Interviewer: The binder covers a mostly helical surface of an HTH arsR-type domain-containing protein from Pseudomonadota, where hydrophobic side chains lie alongside arginines and cysteines.

The target is: MKIELAASQLESLGNPTRLRLYRALVRAGVGGLPVGGLQQKLNIPASTLSHHCRKLIDAGLVTQERTGTTLICRANYKAMTSLVGYLADECCADGACEERRETAEA

The starting 74-residue minibinder is: SNRDEQIRILEDIARTTTSEKIRELALKAVDKIRKGESIHEELRKMINILKKAPVDSKEANIIMVDLLVVFILQ

Predicted starting complex, target first:
């Protein structure tokens, strides 16, 4: 994963409503949620939800699909796993979370 | 506060996970947050375990997004 993509995705999640939105979609599972159900769960206006969904879609963290008359939002689990993996690797790269494995410990 | 929310998330993980190792790491992270210590090592270890789960594992994915939130709240 490149730092530019990771930065874009983190910026898209740097908002409390988008964090709640994204977390709700991941917790819903691979089937996602209809936009109406997501709106009710978050208790926000439709225009606000549409704006936040667009930000997450543009960052590659959410997808939308029309199924008949219903618009379904889904978390991109592959993108989530890549982002979290990137963060885990970066937090240890500069020694921030690394307890040095000294030869004395061996 | 961000620390209170991190603790709440990690305690929920420990309460609900089927993995003894994830539970142990989550509780250690809670203790470290209360002491003002870094939890990066515990986060990294949990994520490495979760990356090995099937991509459609609901438990693993729920824990993964919760850890993402914990990262962001640091």
């Amino acid at each position: 994963m490149k730092i530019e993509l990771a930065a874009s995705q983190l910026e898209s999640l740097g908002n409390p409503t988008r964090l709640r939105l994204y977390r709700a979609l991941v917790r819903a599972g691979v089937g996602g949620l209809p936009v109406g159900g997501l709106q009710q769960k978050l208790n926000i206006p439709a225009s606000t939800l549409s704006h936040h969904c667009r930000k997450l879609i543009d960052a590659g963290l959410v997808t939308q699909e029309r199924t008949g008359t219903t618009l379904i939002c889904r978390a991109n689990y592959k993108a989530m796993t890549s982002l979290v993996g990137y963060l885990a690797d970066e937090c240890c790269a500069d020694g921030a979370c690394e307890e040095r494995r000294e030869t004395a410990e061996a | 506060s961000n620390r209170d929310e991190q603790i709440r998330i990690l305690e929920d993980i420990a309460r609900t996970t089927t993995s003894e190792k994830i539970r142990e790491l989550a509780l250690k992270a809670v203790d470290k947050i209360r002491k003002g210590e870094s939890i990066h090592e515990e986060l990294r270890k949990m994520i490495n375990i979760l990356k090995k789960a099937p991509v459609d594992s609901k438990e693993a994915n729920i824990i993964m997004v919760d850890l993402l939130v914990v990262f962001i709240l640091q």

How are its mutants judged?

Designer: Structures and binding outcomes alike are computed by a prediction model, not measured. Each mutant is built on and compared with the incumbent, the best design so far.

Interviewer: Binder R44 rests on target C92, I47 on V84 and A88, and F71 on L87 and C91. How would binding shift with R44->Y/I47->L/F71->V?

Designer: It would likely weaken. Y44 adds target A88 and C97, and L47 keeps both partners, but V71 only grazes L87. Losing the aromatic ring may be the cost, though that mutation isn't isolated.

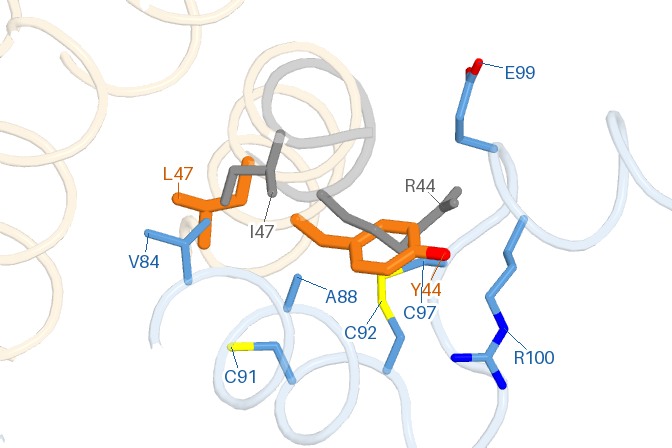
R44->Y/I47->L near target V84, A88, C92 and C97, with old side chains gray, new ones orange and target residues blue. Here and below, any dashes link polar atoms that lie close in one sampled model; the text counts only contacts that most of the models share.

Interviewer: How does R44->A alone, removing the arginine that meets target C92, alter the interaction?

Designer: It leaves the predicted interaction about the same. Alanine merely brushes target A88, C92 and C97, so the long side chain seems dispensable.

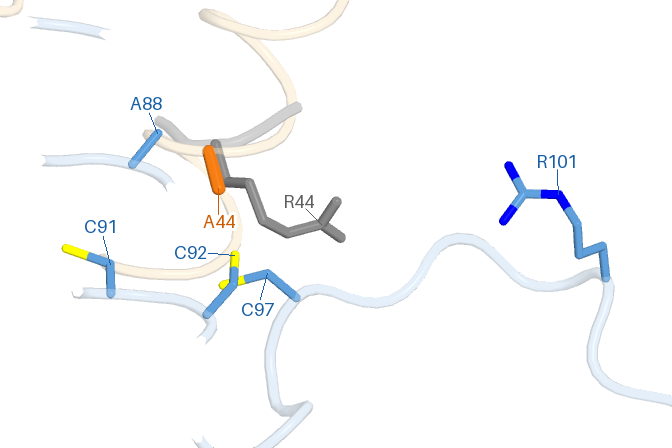
R44->A beside target A88, C92 and C97.

Interviewer: Binder M64, in helix 4, lies against target M80 and V84. Is binding predicted to drop with M64->V?

Designer: Yes, it's predicted to drop. Valine keeps both partners, so the contacts don't explain it. A short, beta-branched residue may fill the space less well or suit this helix poorly.

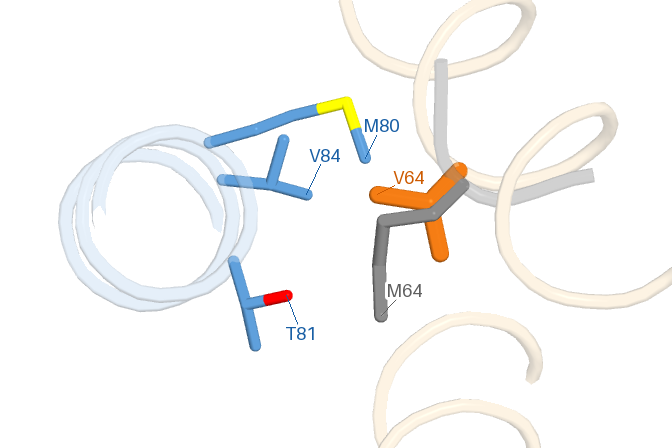
M64->V beside target M80, T81 and V84.

Interviewer: Binder E41 touches target C97, N61 meets Y77 and M80, and D66 forms salt bridges with R23 and R27. Is E41->Y/N61->F/D66->Q a downgrade?

Designer: Yes, a large predicted downgrade. The binder can't be placed reliably, so its new contacts are unknown. Lost charge pairing or crowding at position 61 could contribute.

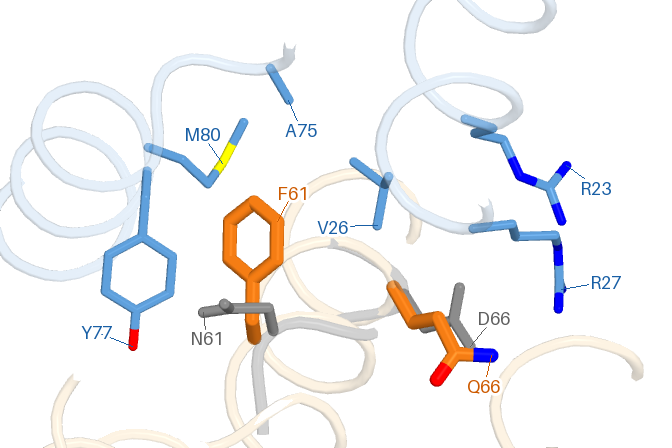
N61->F/D66->Q with target R23, R27, Y77 and M80.

Interviewer: Binder H40 contacts target C91 and C97, N61 has Y77 and M80, and V65 sits among Y22, R23, V26 and M80. Would H40->F/N61->Q/V65->L be worth keeping?

Designer: No, modelled binding declines. F40 retains only target C91, Q61 keeps Y77 and hydrogen-bonds to T81, and L65 holds just Y22 and R23. Despite gains elsewhere, binder positions 61, 64 and 65 all lose target M80, which may be the reason.

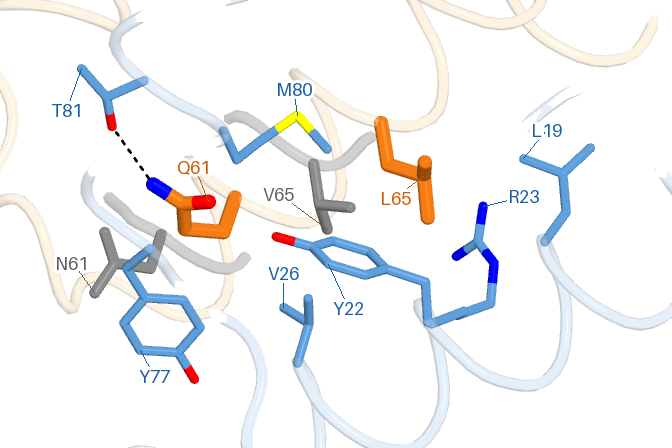
N61->Q/V65->L near target Y22, R23, Y77, M80 and T81.

Interviewer: Binder K58, in helix 4, skims target R27 and A28. Is K58->L a poorer binder than the incumbent?

Designer: No, it's predicted to bind better, and it becomes the incumbent. Leucine only brushes target V26, R27 and G29, so packing explains little. Removing a positive charge near that arginine may help.

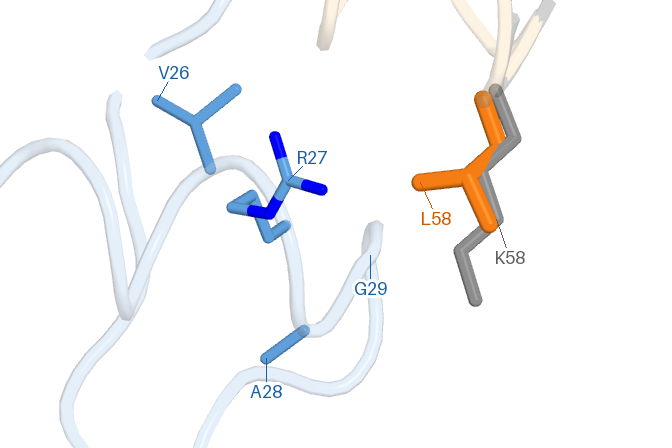
K58->L beside target V26, R27, A28 and G29.

Interviewer: How would binding shift with N61->P, where the asparagine meets target Y77 and M80?

Designer: It would probably weaken. Proline keeps only Y77, and binder V69 loses target R23. Lacking a backbone amide hydrogen, proline may distort helix 4.

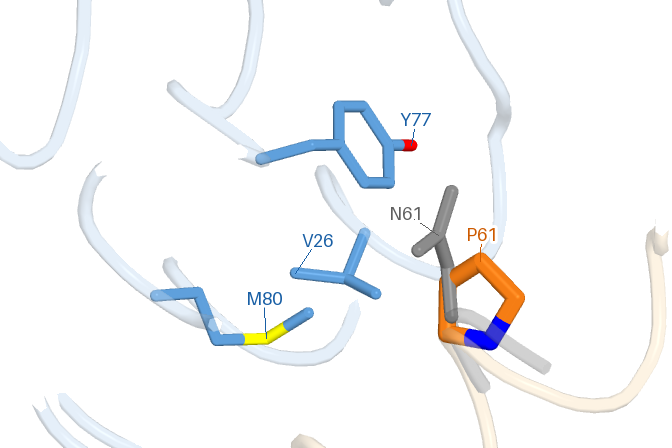
N61->P near target V26, Y77 and M80.

Interviewer: Binder H40 now touches target C91, N61 meets Y77 and M80, and F71 covers L87 and C91. What does H40->V/N61->W/F71->Y do to the interaction?

Designer: The computed interaction is greatly diminished. W61 adds target T81, but V40 has no stable partner, Y71 loses L87, and binder V69 leaves R23. Tryptophan's bulk or tyrosine's hydroxyl might unseat the helix; the effects can't be separated.

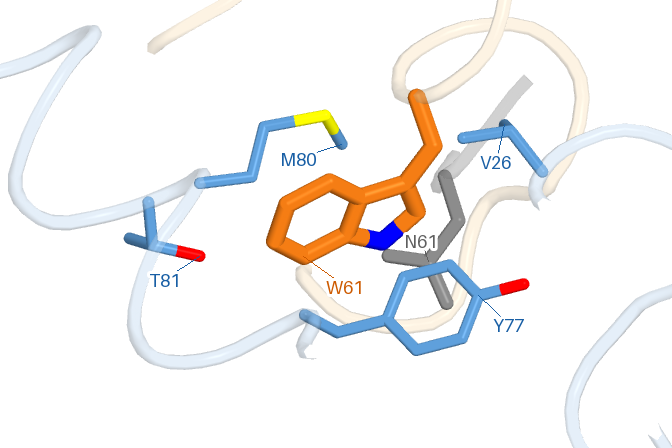
N61->W near target Y77, M80 and T81.

Interviewer: Binder I62 leans on target R27. Assuming I62->M, is binding expected to fall?

Designer: Yes, it's expected to fall. Methionine also reaches target R23 and V26, but binder V65 loses V26, V69 loses R23, and D66 loses its bridge to R27. It seems to displace its own neighbours.

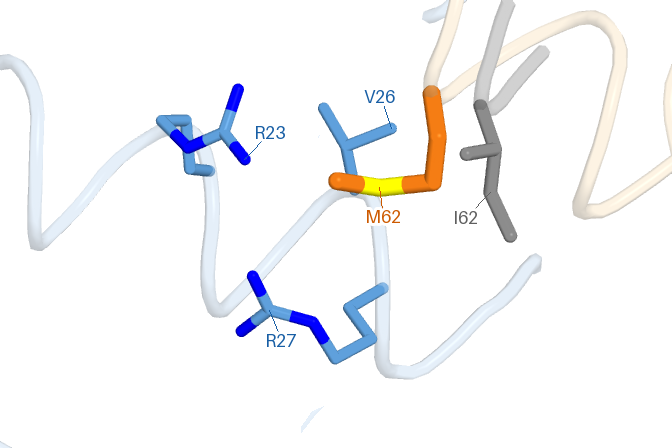
I62->M beside target R23, V26 and R27.

Interviewer: Binder K51 grazes target T81, while N61 meets Y77 and M80, and I62 meets R27. Should K51->S/N61->G/I62->E count as a downgrade?

Designer: Yes, the prediction is far worse. S51 makes no lasting contact and G61 hardly reaches the target. E62 forms a salt bridge with target R27, but binder D66 loses its own. Glycine may cost both packing and helix stability.

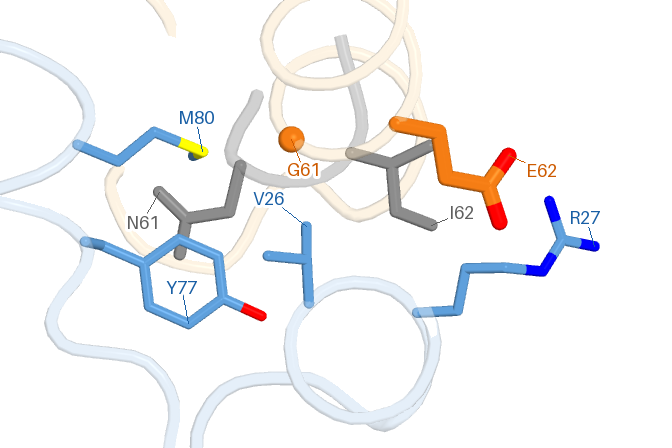
N61->G/I62->E near target V26, R27, Y77 and M80.

Interviewer: Binder E41, in helix 3, now scarcely reaches target C97. Is E41->K worth adopting?

Designer: Not especially; predicted binding barely changes, so the incumbent stays. Lysine lies against target C97 and E99, forming a salt bridge with the latter. Competition from water may make that loop pairing worth little.

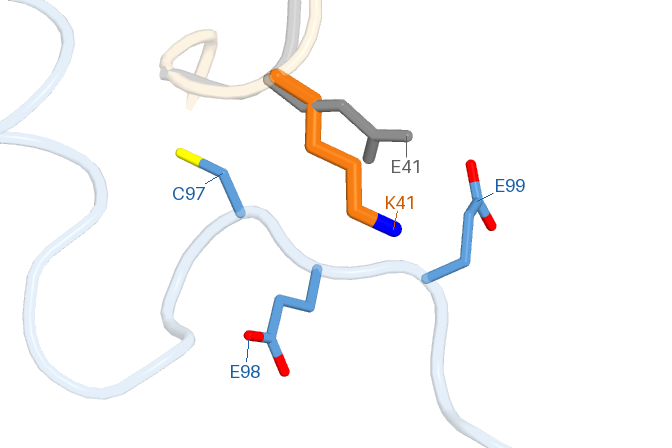
E41->K beside target C97, E98 and E99.

Interviewer: Binder L58 lightly touches target V26, R27 and G29. Does L58->P make a poorer binder?

Designer: Yes, a far poorer one in the model. Proline holds no consistent contact, though binder I72 gains target L19. Such light lost contacts hardly explain the drop, so a backbone disturbance is plausible.

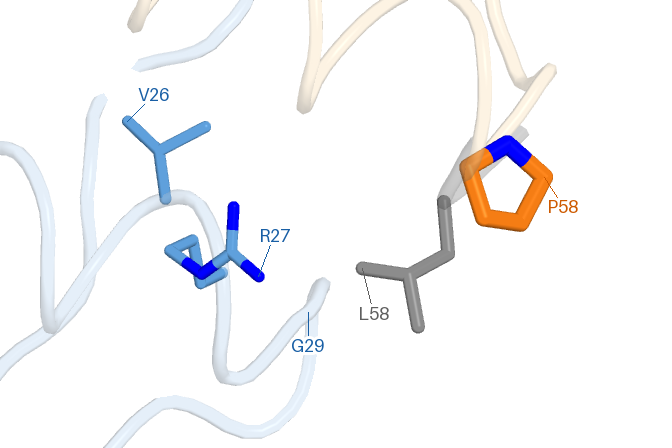
L58->P near target V26, R27 and G29.

Interviewer: Binder I47, in helix 3, sits against target V84 and A88. How would binding respond to I47->V?

Designer: It would probably strengthen, and V47 joins L58 in the incumbent. Valine keeps both partners, while binder F71 gains target V84. The smaller side chain may let the helices settle closer.

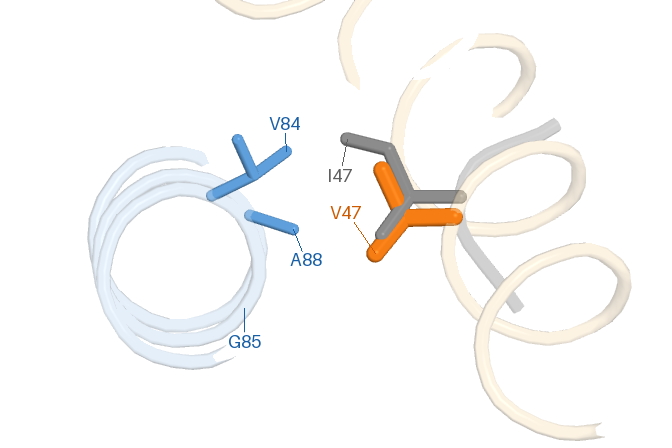
I47->V beside target V84, G85 and A88.

Interviewer: Binder V55, in a loop, just brushes target Y77. How does V55->I affect the interaction?

Designer: The modelled interaction is essentially unaltered, so valine stays. Isoleucine meets target Y77 more fully and binder E41 gains target C97, but these contacts apparently add little.

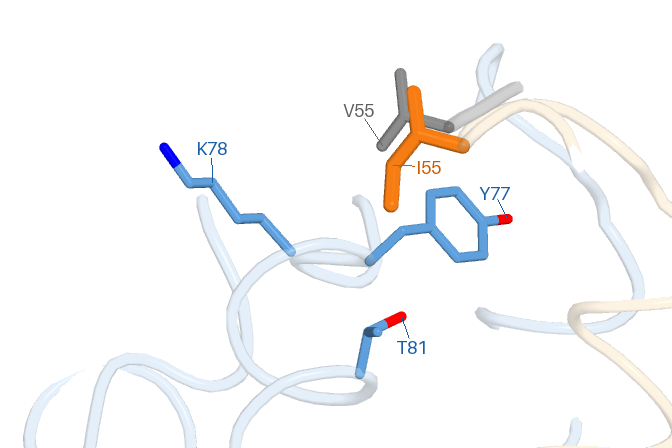
V55->I near target Y77, K78 and T81.

Interviewer: Suppose V47->T replaces the valine against target V84 and A88. Is binding predicted to drop?

Designer: No, it's predicted to stay level, and V47 remains. Threonine keeps both contacts and resembles valine in shape, suggesting that size matters more here than strict hydrophobicity.

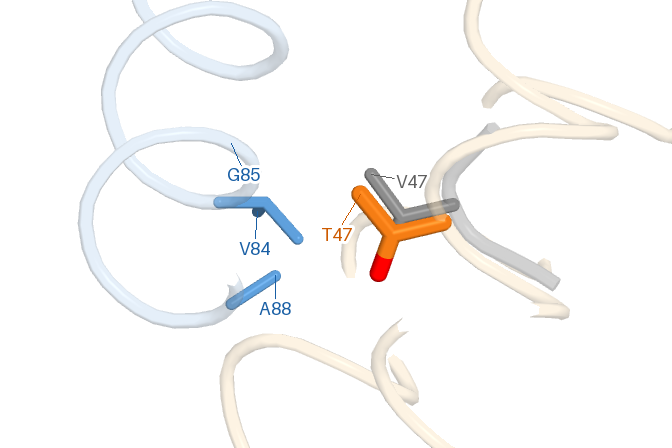
V47->T beside target V84, G85 and A88.

Interviewer: Binder I62 touches target R27, M64 meets M80 and V84, and D66 pairs with R23 and R27. Is I62->W/M64->F/D66->Y a step down?

Designer: Yes, a steep one as computed. No trustworthy arrangement emerges, so I can't describe contacts. Three aromatic rings so close together may overcrowd this face of helix 4.

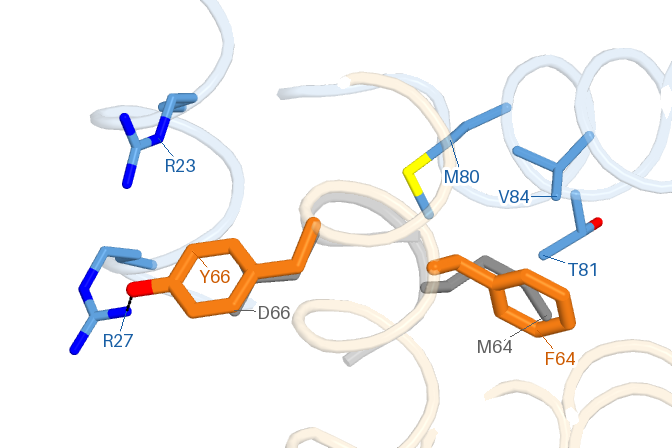
M64->F/D66->Y with target R23, R27, M80 and V84.

Interviewer: Binder E41 now has no stable partner, V65 sits among target Y22, R23, V26 and M80, and I72 touches L13. Would E41->K/V65->F/I72->M be worth keeping?

Designer: Yes, predicted binding improves, making this the incumbent. K41 contacts target C97 and bridges to E99, F65 adds L19 to valine's partners, and M72 spans L10 and L13. Binder M64 gains target T81, although N61 loses M80 and D66 loses both salt bridges. Since E41->K alone is neutral on an earlier incumbent, fuller hydrophobic packing seems the likelier cause, but neither F65 nor M72 is isolated.

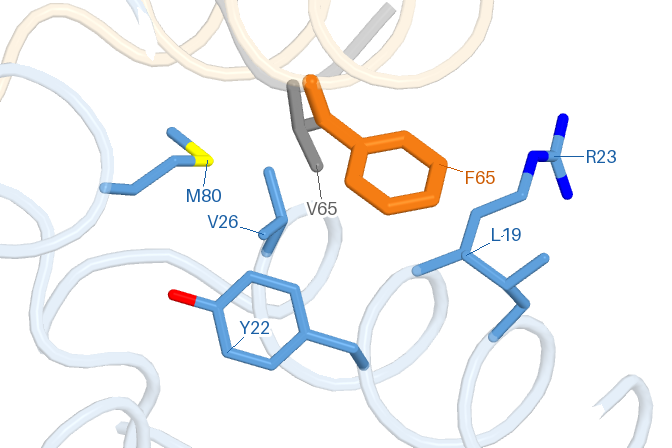
V65->F among target L19, Y22, R23, V26 and M80.

Interviewer: Which design ranks best overall?

Designer: That one, carrying E41->K/I47->V/K58->L/V65->F/I72->M. It's predicted to bind far better than the start, with a confidently modelled interface.

Its sequence is: SNRDEQIRILEDIARTTTSEKIRELALKAVDKIRKGESIHKELRKMVNILKKAPVDSLEANIIMFDLLVVFMLQ

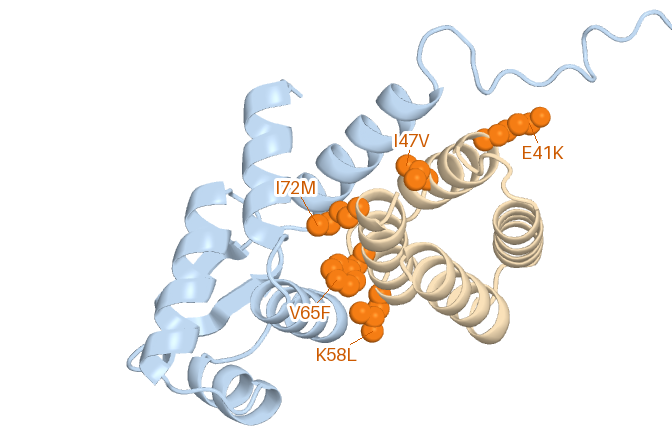
The whole final complex, with the target pale blue, the binder pale orange and side chains that differ from the start as orange spheres.

Interviewer: What does this target want from a binder?

Designer: The predictions favor a hydrophobic face on binder helix 4: methionine at 64 against target M80 and V84, leucine at 68 against L83 and V84, and phenylalanine at 71 against L87 and C91. In combination, they also favor phenylalanine at 65 reaching target L19, and methionine at 72 over L10 and L13.

Elsewhere on the binder, they prefer leucine at 58, isoleucine at 62 and a small branched residue at 47. Asparagine is the safest choice at 61, since every mutant replacing it fares worse, though mostly alongside other mutations. Positions 41, 44 and 55 tolerate the single substitutions tried, and salt bridges appear secondary to packing. The predictions discourage proline at 58 or 61, valine at 64, and clustered aromatics at 62, 64 and 66.